Scientist: A lone aspartate sits among the leucines and lysines of this site on the DUF3489 domain-containing protein from Hyphomicrobiales. Here is the target, possibly one domain of it: MPKFTRHQSKTKSLSRKSGGPSLTKTDGLLKLLARPGGATIDELAKAAGWQLHSVRGFLAGHVRKKLGLSLSSEKAPGSDRRYSIK

Here is the starting nanobody: QVQLQESGGGLVQAGGSLRLSCAASGSISNILLMTWYRQAPGKQREWVATMNSRGIIAYASSVEGRFTLSRDNAKNTVYLQMNSLKPEDTAVYYCNLLERGASYWGQGTQVTVSS

Computed backbone of the complex, before any changes:
Amino acid sequence: MPKFTRHQSKTKSLSRKSGGPSLTKTDGLLKLLARPGGATIDELAKAAGWQLHSVRGFLAGHVRKKLGLSLSSEKAPGSDRRYSIK
Amino acid sequence: QVQLQESGGGLVQAGGSLRLSCAASGSISNILLMTWYRQAPGKQREWVATMNSRGIIAYASSVEGRFTLSRDNAKNTVYLQMNSLKPEDTAVYYCNLLERGASYWGQGTQVTVSS
């Protein structure tokens, strides 16, 4: 069952400051970043239901600094930047 | 595919200790992250601790200083040593393994801390 939804009612409070993002959003974003080709900021934002700045904060704070993962990013001309875990 | 088996849960008095294990088996290629989550009754599942492939570890602030994550690479197993346990740590603890392109979950192990 790869979906993040587990019969959650309306409780979706995100707390980026209290020890990390919620389980369902963190797992989903990490899976997208781990796939071949990675993901754009827009794809990550849609998957998490976050604003773009929150996704950028997650990449810099949680993924890079807290988890110590190496992120690469690539931008082909005319395309959006894609981020991936190395 | 990959299968995860958590073990080590149980009943313990406040102030006590438990050691959880998460053993991975099957066709494992490259582990990117191994993570412990927990879910208490009536609450959302909560991140606890993560170890990346280089052995870098991060903890949730609620457990930092009390829980220690370690691994045995020869067995594809991570351990969560839980010290100074509090009733608030009562939960089902779940292990997650992230590979390139796939994520796997264990079935969970119950930890109950009595006051």

Numbering runs sequentially along each chain, without an antibody scheme. What do the comparisons rest on?

Colleague: Both the structures and the binding verdicts are computed, with nothing measured. The starting design, our first baseline, has no reliable placement on the target.

Scientist: What does the first trial, N52→M in CDR2, do?

Colleague: It gives a poorer predicted binder. A polar amide becomes a longer, greasy side chain, but neither version finds a dependable pose, so contacts cannot say why.

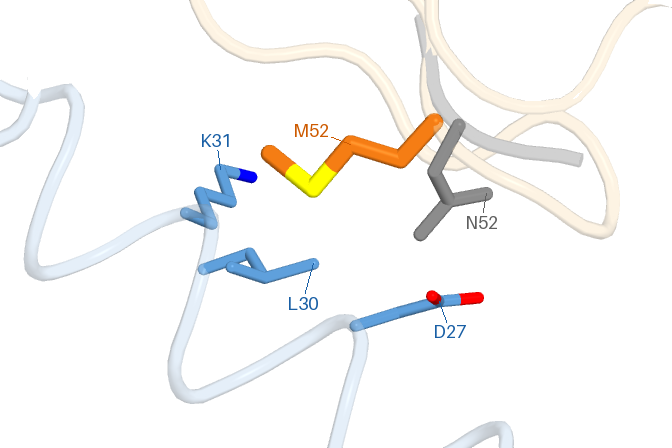
N52→M near target D27, L30 and K31, with the old side chain gray, the new one orange and target residues blue. These views use one predicted model apiece and draw its polar contacts as dashes; the text goes by what most predictions agree on, which may be fewer bonds.

Scientist: And T50→W with N52→I, both in CDR2?

Colleague: Again a poorer predicted binder. Both add hydrophobic bulk, the placement stays uncertain, and their effects cannot be separated.

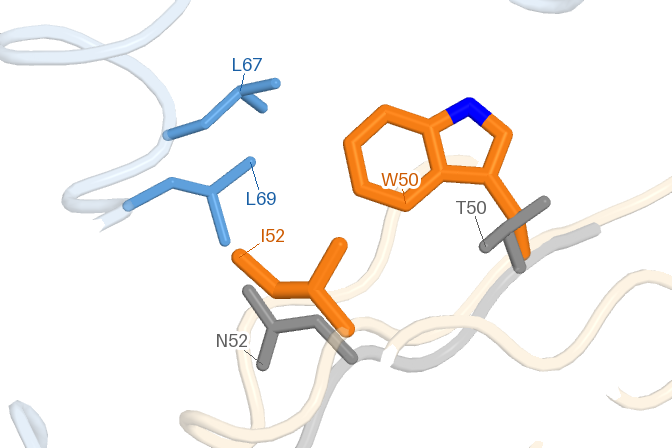
T50→W and N52→I with target L67 and L69.

Scientist: What about E99→Q in CDR3?

Colleague: Predicted binding is essentially unchanged. With the negative charge gone, Q99 just grazes target A34. We keep the baseline.

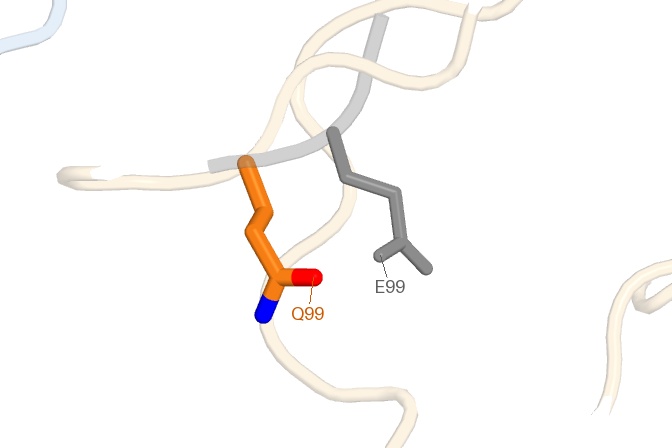
E99→Q, with no target residue close enough to draw.

Scientist: Next door, L98→E?

Colleague: That makes a poorer predicted binder. A charge replaces a hydrophobic side chain, though with no trustworthy pose for either, no lost contact can be named.

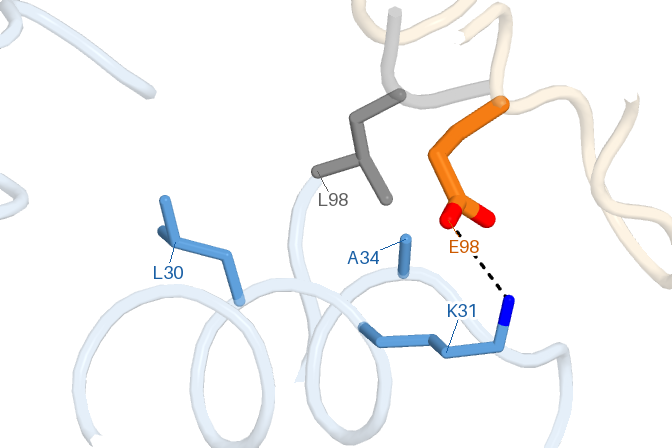
L98→E with target L30, K31 and A34.

Scientist: How does S103→F in CDR3 fare?

Colleague: It is neither a better nor a poorer predicted binder. The ring lies against target L23, D27 and K31, but that is no reason by itself to carry it forward.

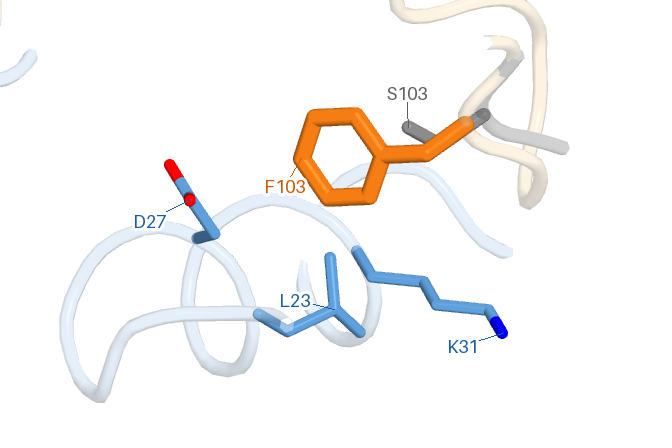
S103→F with target L23, D27 and K31.

Scientist: Then I57→P in CDR2?

Colleague: A far better predicted binder results, and it becomes the baseline. The nanobody now has a defined pose, yet P57 makes no lasting contact with the target. Proline restricts the backbone, so it may help by shaping CDR2.

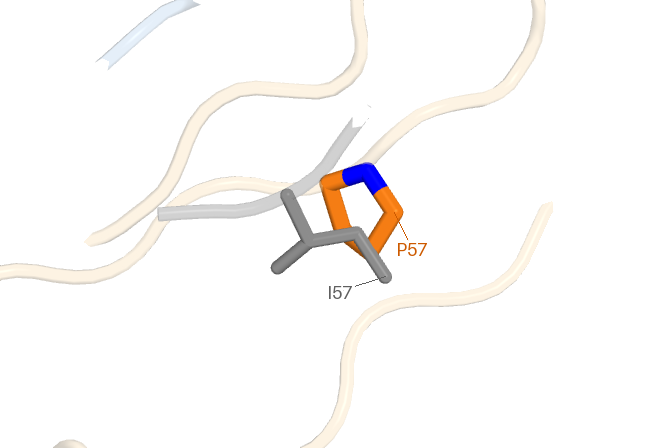
I57→P, with no target residue close enough to draw.

Scientist: What happens with R54→N in CDR2 plus S103→Y?

Colleague: The pair is a much poorer predicted binder. R54 hydrogen-bonds to the backbone of target G68, and the shorter asparagine holds no contact. Y103 keeps serine's contact with target K31 and adds packing and a backbone hydrogen bond at D27.

The pose also shifts. Binder L32 gains target K86 and binder Y37 bonds to D27, while binder L33, Q44 and W47 lose target L30, T24 and H62 respectively. Neither mutation can be blamed alone.

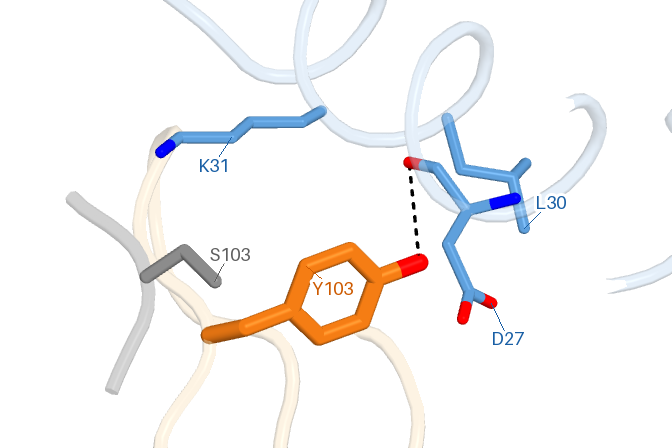
S103→Y with target D27, L30 and K31.

Scientist: And the binder's L33→G in CDR1, with I56→R in CDR2?

Colleague: This is a far better predicted binder, and both mutations enter the baseline. Binder L33 rests against target L30 and L69, whereas glycine only brushes L69. R56 skims target G68, where isoleucine has no persistent contact.

The larger change is a shifted pose. Binder L32 meets target K86, and binder N52 and S53 hydrogen-bond to the backbones of target G68 and K86 respectively. Binder Q44 and W47 let go of target T24 and H62. Removing the leucine may make room for this arrangement, but this trial cannot divide the credit.

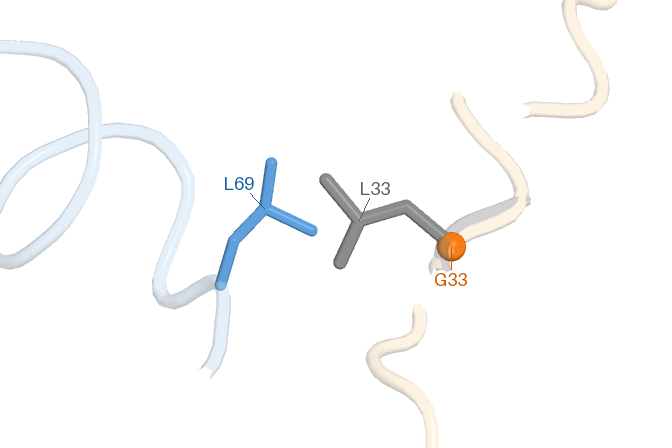
L33→G with target L69.

Scientist: What does the reversal R56→I do?

Colleague: It yields a much poorer predicted binder. Only the faint contact with target G68 disappears, too little to explain the drop. Still, arginine evidently matters alongside binder G33.

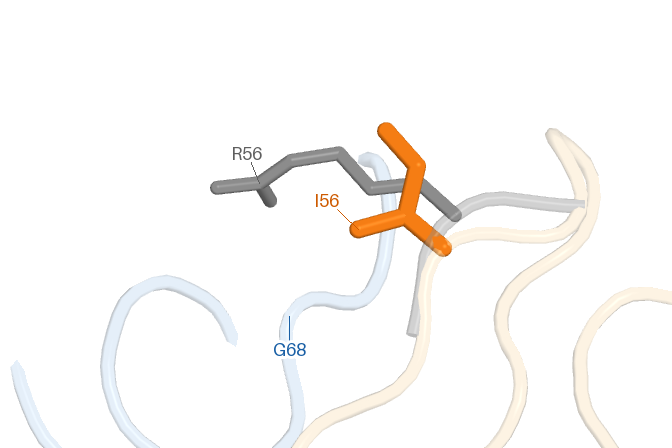
R56→I with target G68.

Scientist: How about S53→H in CDR2 with L98→F in CDR3?

Colleague: Together they make a far poorer predicted binder. In the baseline, S53 bonds to the backbone of target K86, and L98 nestles against target L30 and A34. With rings at both positions, no reliable pose remains. Either could be crowding a close fit.

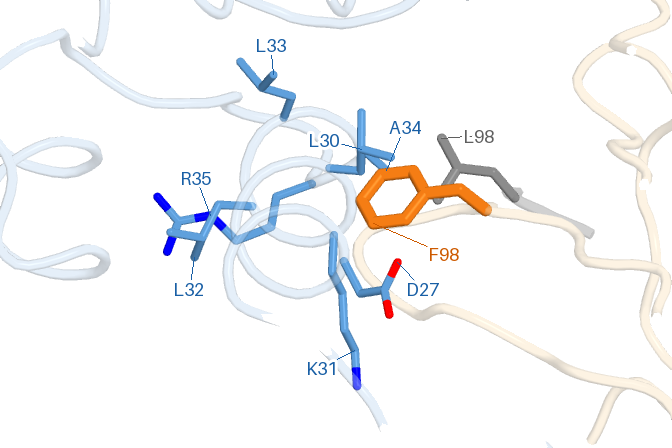
L98→F laid onto the baseline pose, with target D27 and L30 through R35.

Scientist: And R56→G?

Colleague: The variant is a poorer predicted binder. The touch on target G68 goes, and so does the packing of binder N52 on target L69 and binder L98 on target L30. Since both isoleucine and glycine fall short, arginine's length or charge may help seat the neighboring interface.

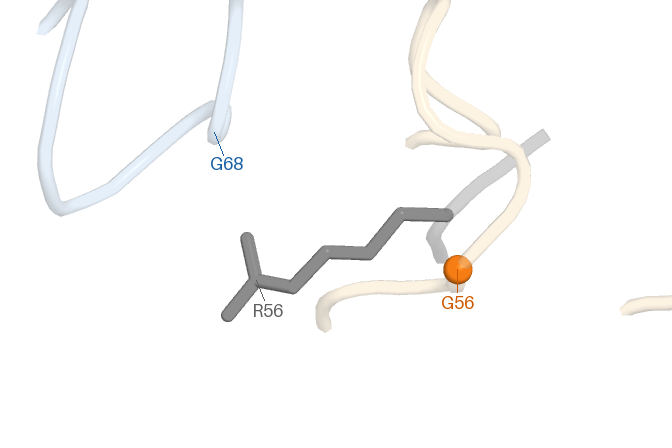
R56→G with target G68.

Scientist: What comes of A58→S in CDR2?

Colleague: We get a better predicted binder and a new baseline. Alanine lightly touches target K66 and L67, and serine extends that to G68. A small hydroxyl may suit this end of a target helix, though no new hydrogen bond appears.

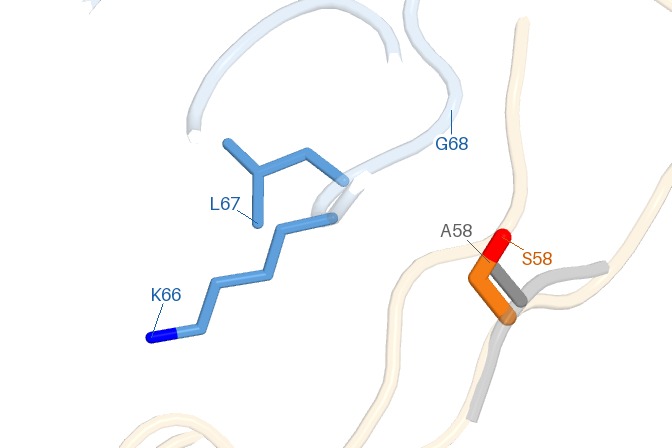
A58→S with target K66, L67 and G68.

Scientist: And G101→Y in CDR3?

Colleague: It is a far poorer predicted binder. G101 makes a backbone-to-backbone hydrogen bond with target A34. Tyrosine gives that up and leans on target P36, while binder R100 and S103 gain target R35 and K31. Glycine probably permits a close backbone approach that the extra packing cannot replace.

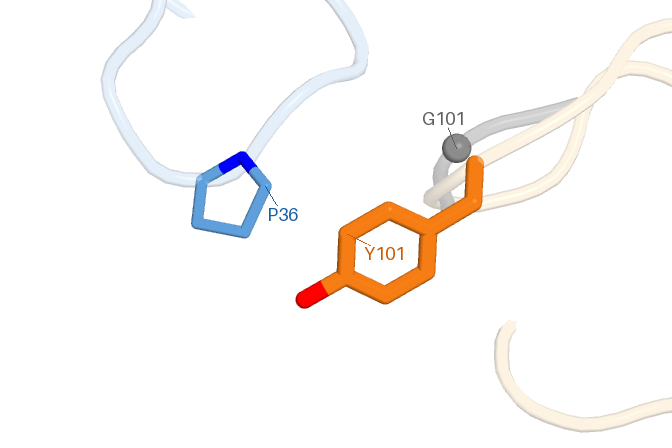
G101→Y with target P36.

Scientist: What about R54→K?

Colleague: Predicted binding stays about level, and we retain arginine. Its hydrogen bond, now to target S70, becomes a glancing contact with lysine. That bond seems dispensable, at least while a long, positive side chain remains.

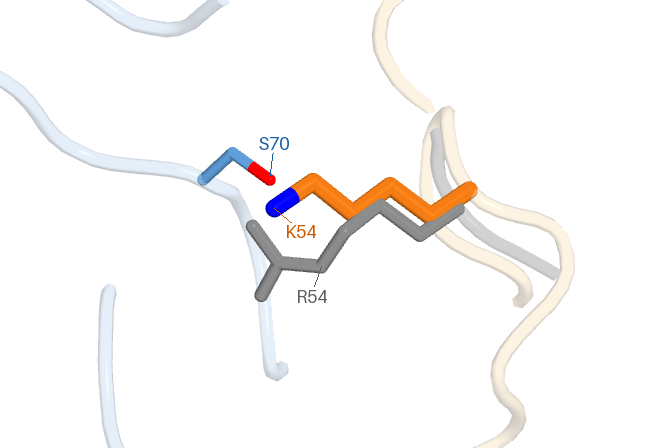
R54→K with target S70.

Scientist: How does the binder's L32→W in CDR1 do?

Colleague: Tryptophan makes a much poorer predicted binder. Leucine fits against target A34, I85 and K86, and after the mutation the placement becomes unreliable. The double ring is probably too large for that space.

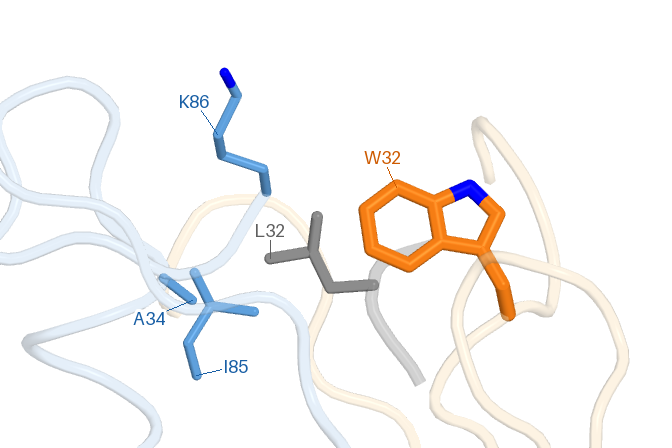
L32→W laid onto the baseline pose, with target A34, I85 and K86.

Scientist: And L32→Y together with R54→K?

Colleague: That too is a far poorer predicted binder. The pose is uncertain, so neither leucine's packing nor the bond to target S70 can be traced. Because R54→K alone changes little, tyrosine is the likely cause, consistent with a spot too tight for large rings.

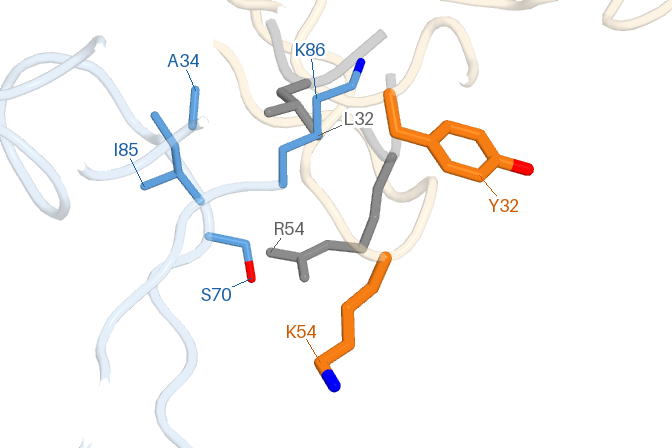
L32→Y and R54→K with target A34, S70, I85 and K86.

Scientist: Which design comes out best overall?

Colleague: The one carrying L33→G, I56→R, I57→P and A58→S, a far better predicted binder than the start, with a well-defined modelled interface: QVQLQESGGGLVQAGGSLRLSCAASGSISNILGMTWYRQAPGKQREWVATMNSRGRPSYASSVEGRFTLSRDNAKNTVYLQMNSLKPEDTAVYYCNLLERGASYWGQGTQVTVSS

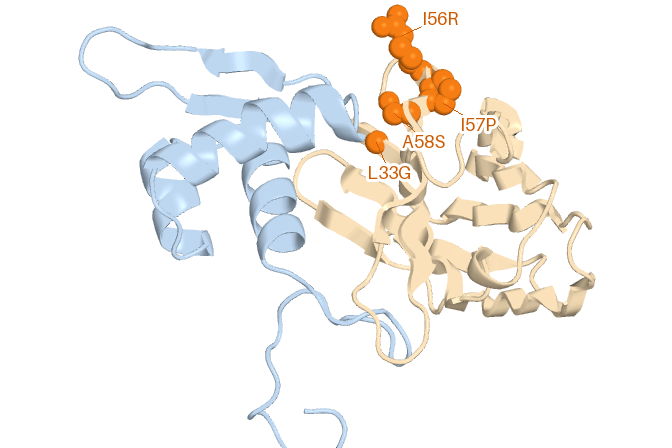
The final complex, with the target pale blue, the binder pale orange and side chains that differ from the start as orange spheres.

Scientist: So what does this target want from a binder?

Colleague: The predictions favor compact hydrophobic side chains around target A34. Binder L32 fits between it, I85 and K86, and binder L98 covers it and target L30.

They also favor hydrogen bonds to the target's backbone: binder N52 to G68, S53 to K86, R100 to A34 and I85, and G101 to A34. That suggests keeping small polar residues at 52 and 53 and glycine at 101. Binder position 54, beside target S70, accepts arginine or lysine.

The framework contributes too, though it is untested by mutation. Binder R45 forms a salt bridge with that lone aspartate, D27, while binder Y94 and W105 lie against target P21. Binder W47, along with T50 in CDR2, covers target L67.

Around these contacts, the predictions favor binder G33 paired with R56, plus P57 and S58, although all four touch the target lightly or not at all. They disfavor large rings at binder positions 32 and 101, histidine at 53 combined with phenylalanine at 98, and isoleucine or glycine at 56. Extra packing appears to be a poor trade when it costs a backbone hydrogen bond.